# Changing a minibinder against a Marasmiaceae SnoaL-like protein

## The starting design

The target was a SnoaL-like domain-containing protein from Marasmiaceae, and the binder was a 71-residue miniprotein.

Target sequence: MSSLTDWAQSNLDKLFEHSGEPEDQFQTQFTTTFSPDAQILLNHQSVSLDEYKKRISETLATASSKVEWKDVLEDTEAGIVAGFLVITRTMKFRIRAAPAQNYTYITLSAKIEESDGQRHIVSLVHTSTSKAAPVHIQGIPGGES

Starting binder sequence: NDDDEYDAYVERDKENGKQRLKVYDKKTGKIFSVELEIDKNMSDTEIWNALEEAFYELIKMIKEEEEAEAQ

Predicted structure:
């Protein structure tokens, strides 16, 4: 059995980087990762698991995502994995002169429990903010395509 | 791949002055559009958020149309 950190990173990466298709693979990955009774705090507000799933699905519908873990720590006895992630999101549709990329900064803490040899997140604290990448403006007029 | 099947653009409606995000489906010739609220004082992050919300609505419209045609 992999470490808690390896398990958490693998499963969360699959959710956050999911291509959006096939949708039932996303649903299966979500149920594999989270206990059905998981308690979620999103930006310090309690949300249902279905609401959290919907939010992830919405971001995957409009942008492709690449996850980079900047730091991660584990409390093995407590069953906790916490980390700082940056997700680079690239808009799936191209529009000239509009932001094409976004950086989402996430701090998260997952409490993981094991039932019948299967690990699930039972509690997640997820805090995030996003910033669009600057549009092409390096002091040169942006009239070039 | 989406670029091969769709063209996306922002257009200001001449009649009411409102911006619309439009997607042209190359396969069907259909145009889907939603109102967009972007002004000159918005940051790039605010523009991204507005586009994300608008694209999400457009993608729902496209999927609903595809499902209706498959029925």
């Amino acid at each position: 059995m992999s470490s808690l950190t390896d398990w958490a990173q693998s499963n969360l990466d699959k959710l956050f980087e999911h291509s959006g298709e096939p949708e039932d693979q996303f649903q299966t990955q979500f149920t594999t990762t989270f206990s059905p009774d998981a308690q979620i705090l999103l930006n310090h507000q309690s949300v249902s698991l279905d609401e959290y799933k919907k939010r992830i699905s919405e971001t995957l519908a409009t942008a492709s995502s690449k996850v980079e873990w900047k730091d991660v720590l584990e409390d093995t006895e407590a069953g906790i994995v916490a980390g700082f992630l940056v997700i680079t999101r690239t808009m799936k549709f191209r529009i000239r002169a509009a932001p094409a990329q976004n950086y989402t900064y996430i701090t998260l803490s997952a409490k993981i429990e094991e039932s019948d040899g299967q690990r699930h997140i039972v509690s997640l604290v997820h805090t995030s903010t996003s910033k669009a990448a600057p549009v092409h403006i390096q002091g040169i007029p942006g009239g070039e395509s | 791949n989406d670029d091969d099947e769709y063209d996306a653009y922002v257009e200001r409606d001449k009649e009411n002055g409102k911006q619309r995000l439009k997607v042209y489906d190359k396969k069907t010739g259909k145009i889907f559009s939603v109102e967009l609220e972007i002004d000159k004082n918005m940051s790039d992050t605010e523009i991204w958020n507005a586009l994300e919300e608008a694209f999400y609505e457009l993608i729902k419209m496209i999927k609903e149309e595809e499902e209706a045609e498959a029925q």

All structures and all shifts in binding were computed, and none was checked by measurement.

The binder sat with its helix and first strand against the target. On the helix, Trp48 lay among target Ala63, Arg89 to Met91 and Pro99 to Asn102, while Glu52, Phe55, Tyr56 and Ile59 faced the target's helix between Glu58 and Thr62. Binder Tyr6, Ala8 and Val10, on the strand, met a target loop at Phe93 and Ile95.

Each round changed the current lead, meaning the best design so far, and was compared with it. The starting design was the first lead.

## Round 1: p.Asp44Arg/p.Tyr56Pro

Binder Asp44 rested on target Pro99, and Tyr56 on target Glu58 and Ala61. With both replaced, predicted binding was weaker, and the lead stayed.

Arg44 reached target Pro134 and Val135, while Pro56 had no stable partner and binder Glu52 lost target Thr62. Proline lacks a backbone NH and may have disturbed the helix, though the two changes were not separated.

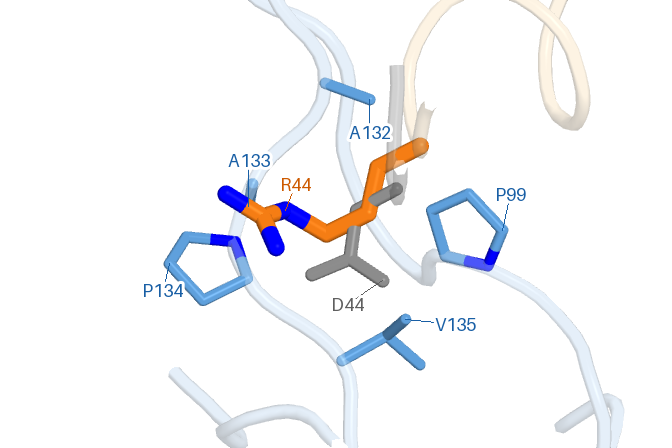
The p.Asp44Arg change near target Pro99, Pro134 and Val135, with the old side chain gray, the new one orange and target residues blue. Here and below, any dashes link polar atoms that lie close in one sampled model; the description keeps to bonds found in a majority of the models.

## Round 2: p.Glu52Val

Glu52, on the binder's helix, lay against target Thr62. The valine variant underperformed in silico and was dropped.

Val52 touched target Thr59 instead, and binder Ala8 and Tyr56 lost target Phe93 and Glu58, respectively. A short, branched, nonpolar side chain probably suited this polar patch less well than a flexible carboxylate.

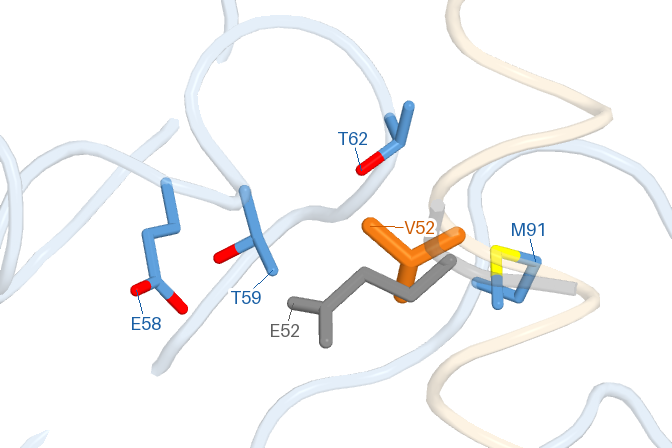
The p.Glu52Val change beside target Glu58, Thr59, Thr62 and Met91.

## Round 3: p.Gln19Trp

Gln19, on the binder's second strand, had no lasting contact with the target. Computed binding went down sharply with tryptophan there, so glutamine stayed.

The variant could not be placed reliably on the target. No lost Gln19 contact explained this, although the bulky ring may have upset the binder's own packing.

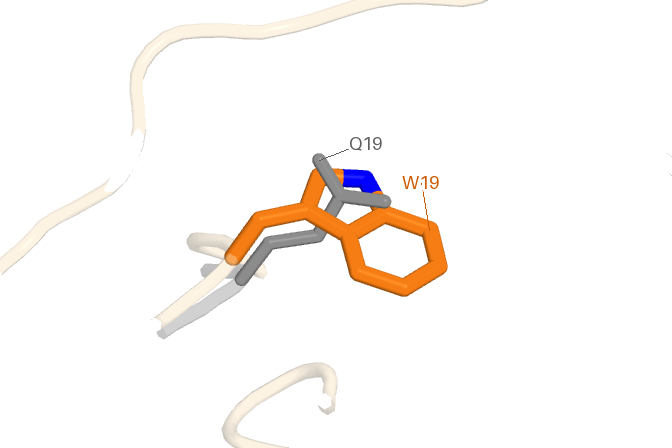
The p.Gln19Trp change, with no target residue near enough to be drawn.

## Round 4: p.Asp3Leu

Asp3, in the binder's N-terminal loop, packed against target Arg94 and formed a salt bridge with it. Leucine left predicted binding about the same and was not adopted.

Leu3 lay on target Lys92 and Phe93, and binder Glu52 gained a salt bridge to target Arg89. These gains may have offset the lost charge pair.

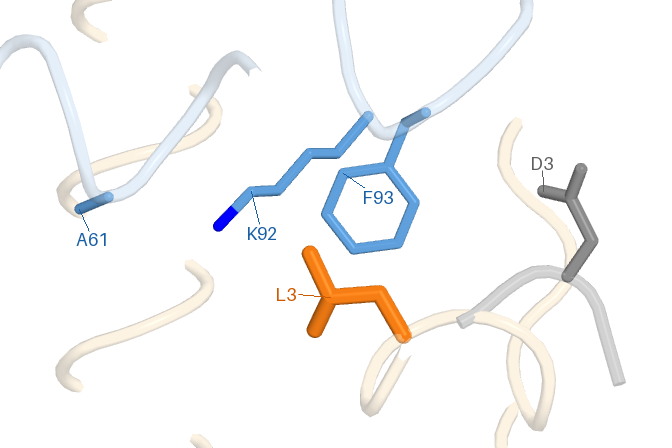
The p.Asp3Leu change near target Lys92 and Phe93, with the old binder laid onto the new pose.

## Round 5: p.Asp2Pro/p.Glu52Ser/p.Phe55Tyr/p.Tyr56Arg

Binder Asp2 grazed target Lys92 and Phe93. On the helix, Glu52 met target Thr62, Phe55 met target Thr62, Met91, Phe93 and Ile95, and Tyr56 met target Glu58 and Ala61. The combined predicted effect was negative, and the set was discarded.

Pro2 had no regular contact, and Ser52 only brushed the target. Tyr55 kept target Thr62 and Phe93, and Arg56 kept only target Glu58. Thinner packing along the helix was a plausible cause, but no single change could be blamed.

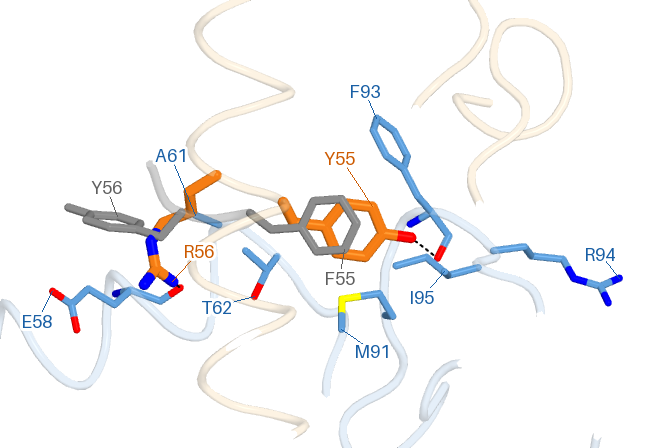
The p.Phe55Tyr and p.Tyr56Arg changes near target Glu58, Ala61, Thr62, Met91 and Phe93.

## Round 6: p.Tyr6Ile/p.Ala8Leu/p.Thr45Glu/p.Trp48Leu

Binder Tyr6 and Ala8 touched target Phe93. Thr45 packed against target Lys131 and hydrogen-bonded to the backbone of target Ala132, while Trp48 filled the site around target Met91 and Pro99. These changes were expected to reduce affinity greatly and were not kept.

No trustworthy pose emerged. Leucine could hardly cover the surface that the broad indole had, making the loss of Trp48 a reasonable suspect, though it was not tested alone.

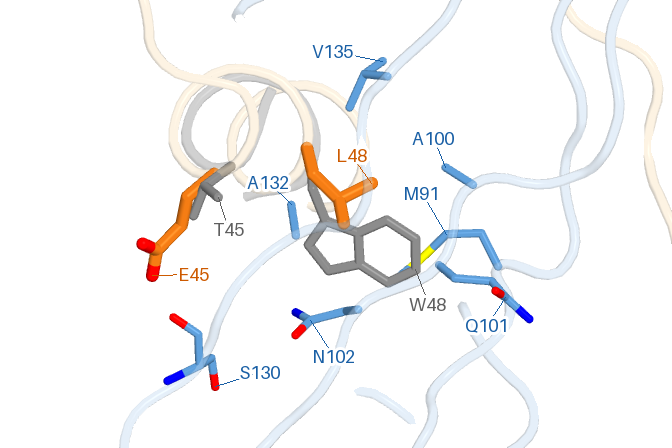
The p.Trp48Leu and p.Thr45Glu changes near target Met91, Gln101, Asn102 and Ala132.

## Round 7: p.Asp3Tyr

The lead still had Asp3 paired with target Arg94. Tyrosine in its place weakened predicted binding, and the lead was retained.

Tyr3 packed against target Lys92 and Phe93. Binder Glu52 gained a salt bridge to target Arg89, and Tyr56 reached target Thr62. Since leucine had made a similar exchange without a penalty, the contacts did not explain the decline.

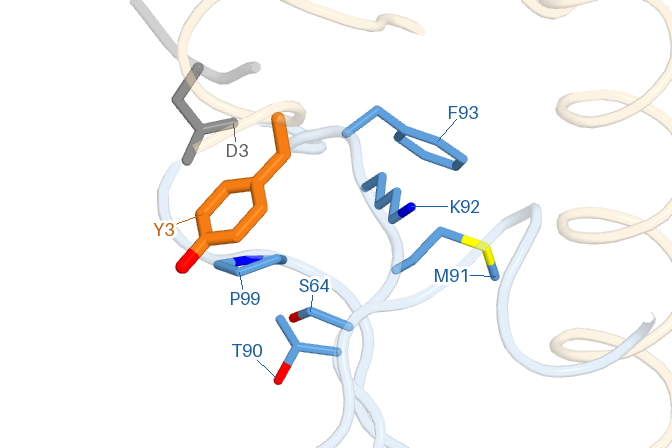
The p.Asp3Tyr change near target Met91, Lys92 and Phe93, with the old binder laid onto the new pose.

## Round 8: p.Ile47Leu

Ile47, early in the binder's helix, leaned on target Pro99. The leucine variant performed about as well in silico and was not carried forward.

Leu47 kept that contact and added target Ala98. Either aliphatic side chain seemed adequate for this small nonpolar patch.

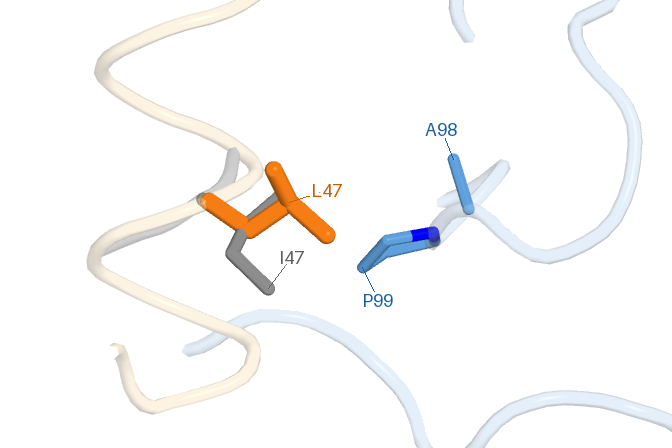
The p.Ile47Leu change beside target Ala98 and Pro99.

## Round 9: p.Asp25Glu/p.Asp44Tyr

Asp25, on the binder's second strand, had no consistent target partner, and Asp44 touched target Pro99. Computed binding went down for the pair, leaving the lead in place.

Glu25 also stayed clear of the target. Tyr44 kept target Pro99, added Pro134 and Val135, and hydrogen-bonded to the Val135 backbone. As in round 1, reaching this stretch brought no net benefit, for reasons the contacts did not reveal.

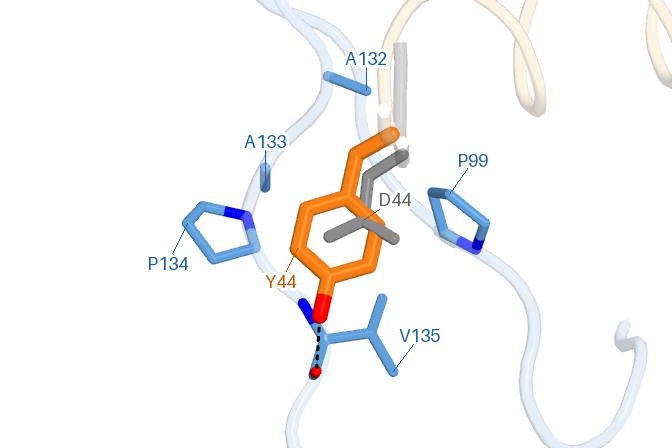
The p.Asp44Tyr change near target Pro99, Pro134 and Val135.

## Round 10: p.Tyr6Gln/p.Ala8Glu

Both Tyr6 and Ala8 lay against target Phe93 from the binder's first strand. Their polar replacements were expected to reduce affinity and were set aside.

Gln6 barely reached the ring. Glu8 touched target Phe93 and Arg94 and hydrogen-bonded to the latter's backbone, while binder Asp3 lost its packing on that arginine. The new bond may not have repaid the loss of aromatic packing.

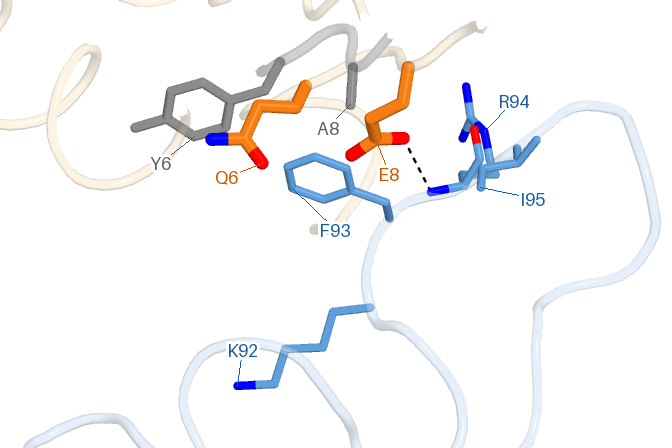
The p.Ala8Glu and p.Tyr6Gln changes beside target Lys92, Phe93, Arg94 and Ile95.

## Round 11: p.Asp3Glu/p.Phe55Tyr

Binder Asp3 formed its salt bridge with target Arg94, and Phe55 sat among target Thr62, Met91, Phe93 and Ile95. This pair underperformed in silico and was not retained.

Glu3 only skimmed target Arg94. Tyr55 gained target Lys92 but lost Met91 and Ile95, as it had lost them in round 5. The added hydroxyl may have fitted poorly, although the broken salt bridge could also have contributed.

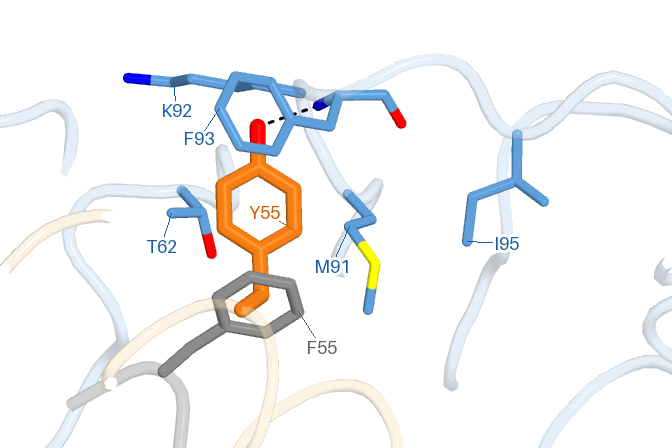
The p.Phe55Tyr change among target Thr62, Met91, Lys92, Phe93 and Ile95.

## Round 12: p.Phe55Trp

Binder Phe55 spanned the space between target Thr62 and the Met91, Phe93 and Ile95 cluster. The predicted effect of tryptophan was negative, so the starting design remained the lead.

Trp55 touched only target Thr62 and Phe93, and binder Ile59 lost both of those partners. The larger ring probably crowded the site and held the neighboring helix turn away.

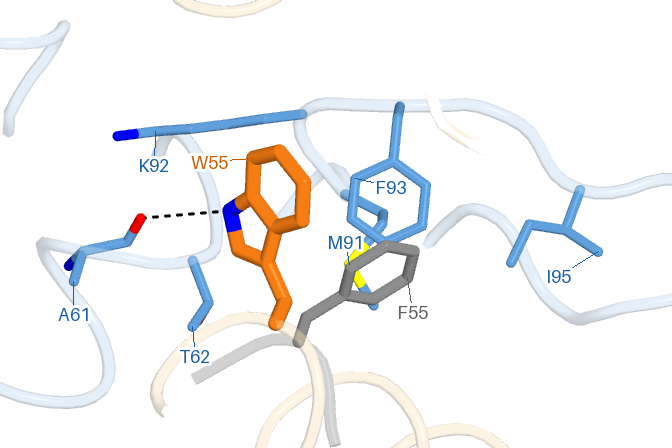
The p.Phe55Trp change among target Thr62, Met91, Phe93 and Ile95.

## Round 13: p.Phe55Ala/p.Leu58Ile

Binder Phe55 again began against target Thr62, Met91, Phe93 and Ile95, while Leu58, a helix turn away, made no steady contact. Predicted binding was stronger with both changes, and this design became the current lead.

Ala55 and Ile58 both packed against target Phe93. Binder Leu21 reached target Ile95, Tyr56 reached target Thr62, and Glu52 formed a salt bridge with target Arg89. Removing bulk may have let the target loop settle closer, consistent with the results for larger rings, but Ile58 could share the credit.

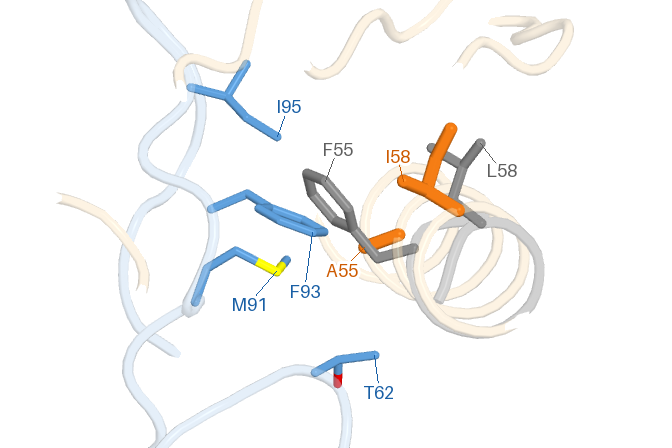
The p.Phe55Ala and p.Leu58Ile changes near target Thr62, Met91, Phe93 and Ile95.

## Round 14: p.Asp3Tyr

In the lead carrying Ala55 and Ile58, Asp3 still paired with target Arg94. This time tyrosine was expected to enhance affinity, and it was carried forward.

Tyr3 again lay on target Lys92 and Phe93. Binder Ala8 now touched target Ile95 and made a backbone-to-backbone hydrogen bond with target Arg96, and binder Lys63 formed a salt bridge with target Glu21. The contrast with round 7 suggested that tyrosine helped only once the packing around target Phe93 had been rearranged.

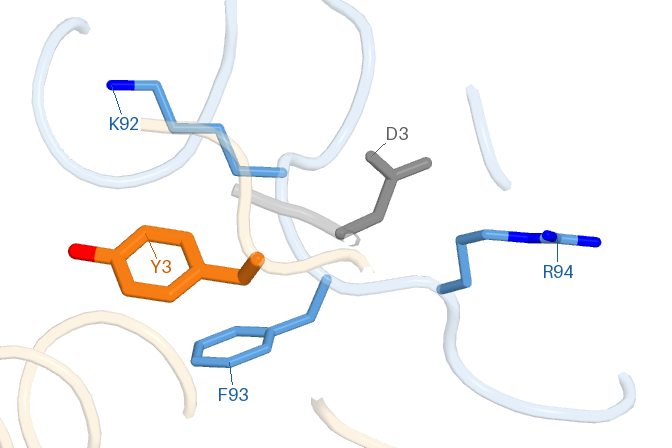
The p.Asp3Tyr change beside target Lys92, Phe93 and Arg94.

## Round 15: p.Asp2Asn/p.Val23Ala/p.Met42Ala/p.Tyr56Leu

The binder's loop residues Asp2 and Met42 had no stable target partners. Val23, on the second strand, touched target Phe93, and Tyr56 covered target Glu58, Ala61 and Thr62. Computed binding went up, and all four changes entered the current lead.

Asn2 brushed target Lys92, Ala42 stayed clear, Ala23 kept target Phe93, and Leu56 kept target Glu58 and Thr62. Binder Ala8 added a backbone hydrogen bond with target Arg94 and Tyr9 met target Arg96, though the Lys63 salt bridge disappeared. Closer strand pairing may have driven the gain, but no change was isolated.

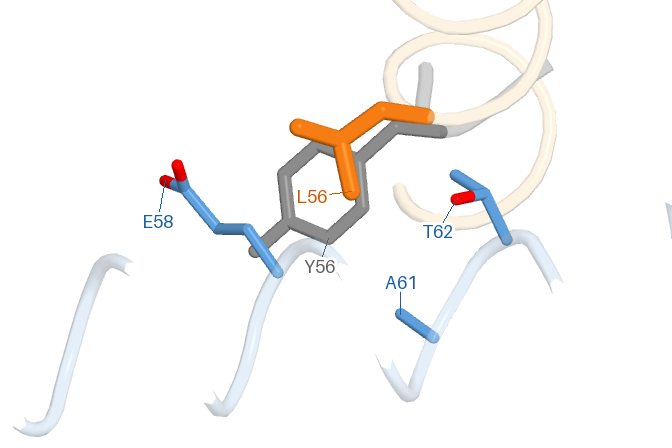
The p.Tyr56Leu change against target Glu58, Ala61 and Thr62.

## Round 16: p.Ala8Pro/p.Glu52Gln

Binder Ala8 paired with the backbone of target Arg94 and Arg96 and touched target Ile95. Glu52 hydrogen-bonded to target Thr62 and formed a salt bridge with target Arg89. Predicted binding was far weaker after the two changes, and neither was kept.

The pose shifted. Pro8 touched target Phe93 without the backbone bonds, and binder Tyr6 lost that ring. Gln52 kept target Thr62 and bonded to the backbone of target Glu58, but lacked the salt bridge. Proline's missing NH and glutamine's missing charge could both have mattered.

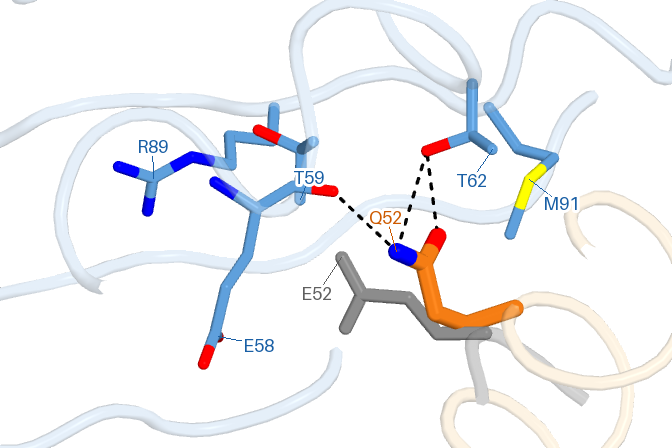
The p.Glu52Gln change near target Glu58, Thr62 and Arg89.

## Round 17: p.Asp44Ala

Asp44, at the start of the binder's helix, still rested on target Pro99. Alanine made little difference to computed binding, and the lead stood.

Ala44 touched target Ala132 instead, while binder Trp48 picked up target Thr90 and Leu51 met target Ala98. The carboxylate therefore appeared dispensable.

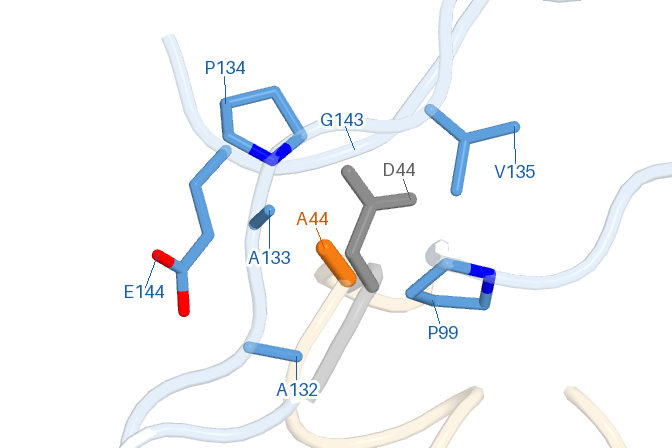
The p.Asp44Ala change near target Pro99, Ala132 and Pro134.

## Round 18: p.Asp44Pro/p.Leu56Phe

Binder Asp44 lay on target Pro99, and Leu56 on target Glu58 and Thr62. The predicted effect of the pair was roughly neutral, so it was not adopted.

Pro44 met target Ala132 and Pro134, and Phe56 added target Ala61. Proline is often tolerated at the start of a helix, which may explain why it fitted here, and the wider packing brought no evident gain.

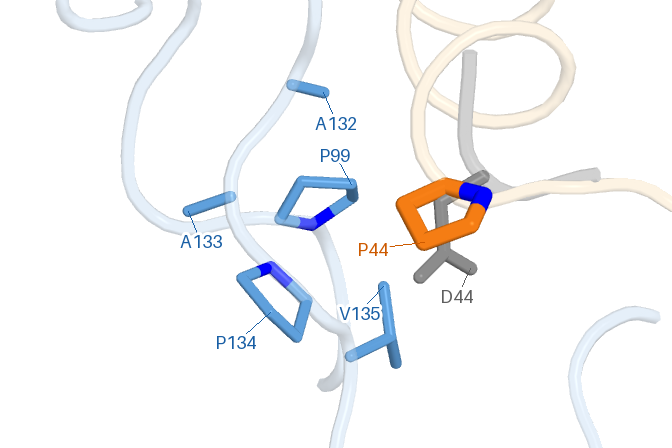
The p.Asp44Pro change near target Pro99, Ala132 and Pro134.

## The final design

The best design was the lead from round 15, carrying p.Asp2Asn/p.Asp3Tyr/p.Val23Ala/p.Met42Ala/p.Phe55Ala/p.Tyr56Leu/p.Leu58Ile. Its predicted binding was far stronger than that of the start, and its interface was modelled with confidence.

Final binder sequence: NNYDEYDAYVERDKENGKQRLKAYDKKTGKIFSVELEIDKNASDTEIWNALEEAALEIIKMIKEEEEAEAQ

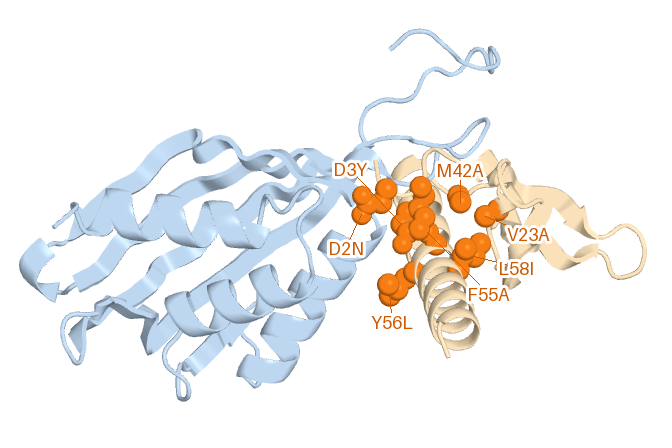
The whole final complex, with the target pale blue, the binder pale orange and side chains that differ from the start shown as orange spheres.

## What this target wants from a binder

The predictions favored a close, largely nonpolar fit around the target's Phe93 and Ile95. Binder Tyr3, Tyr6, Ala23, Ala55, Ile58, Ile59 and Ile62 surrounded the phenylalanine, while Leu21 and Leu51 met the isoleucine. A small residue at binder position 55, together with isoleucine at 58, did best, and tyrosine at 3 helped only in that setting. Binder position 8 favored alanine, with its backbone free to pair with target Arg94 and Arg96.

Along the binder's helix, the favored design kept Trp48 in the site around target Met91 and Pro99, Thr45 bonded to the backbone of target Ala132, and an acidic Glu52 between target Thr62 and Arg89. Leucine or an aromatic ring served at position 56, either leucine or isoleucine at 47, and a compact residue at 44.

The predictions disfavored tryptophan at binder positions 19 and 55 and valine at 52. With less certainty, because they came in combinations, they also disfavored proline at 8 or 56, tyrosine at 55, long side chains at 44, and the loss of Tyr6 or Trp48.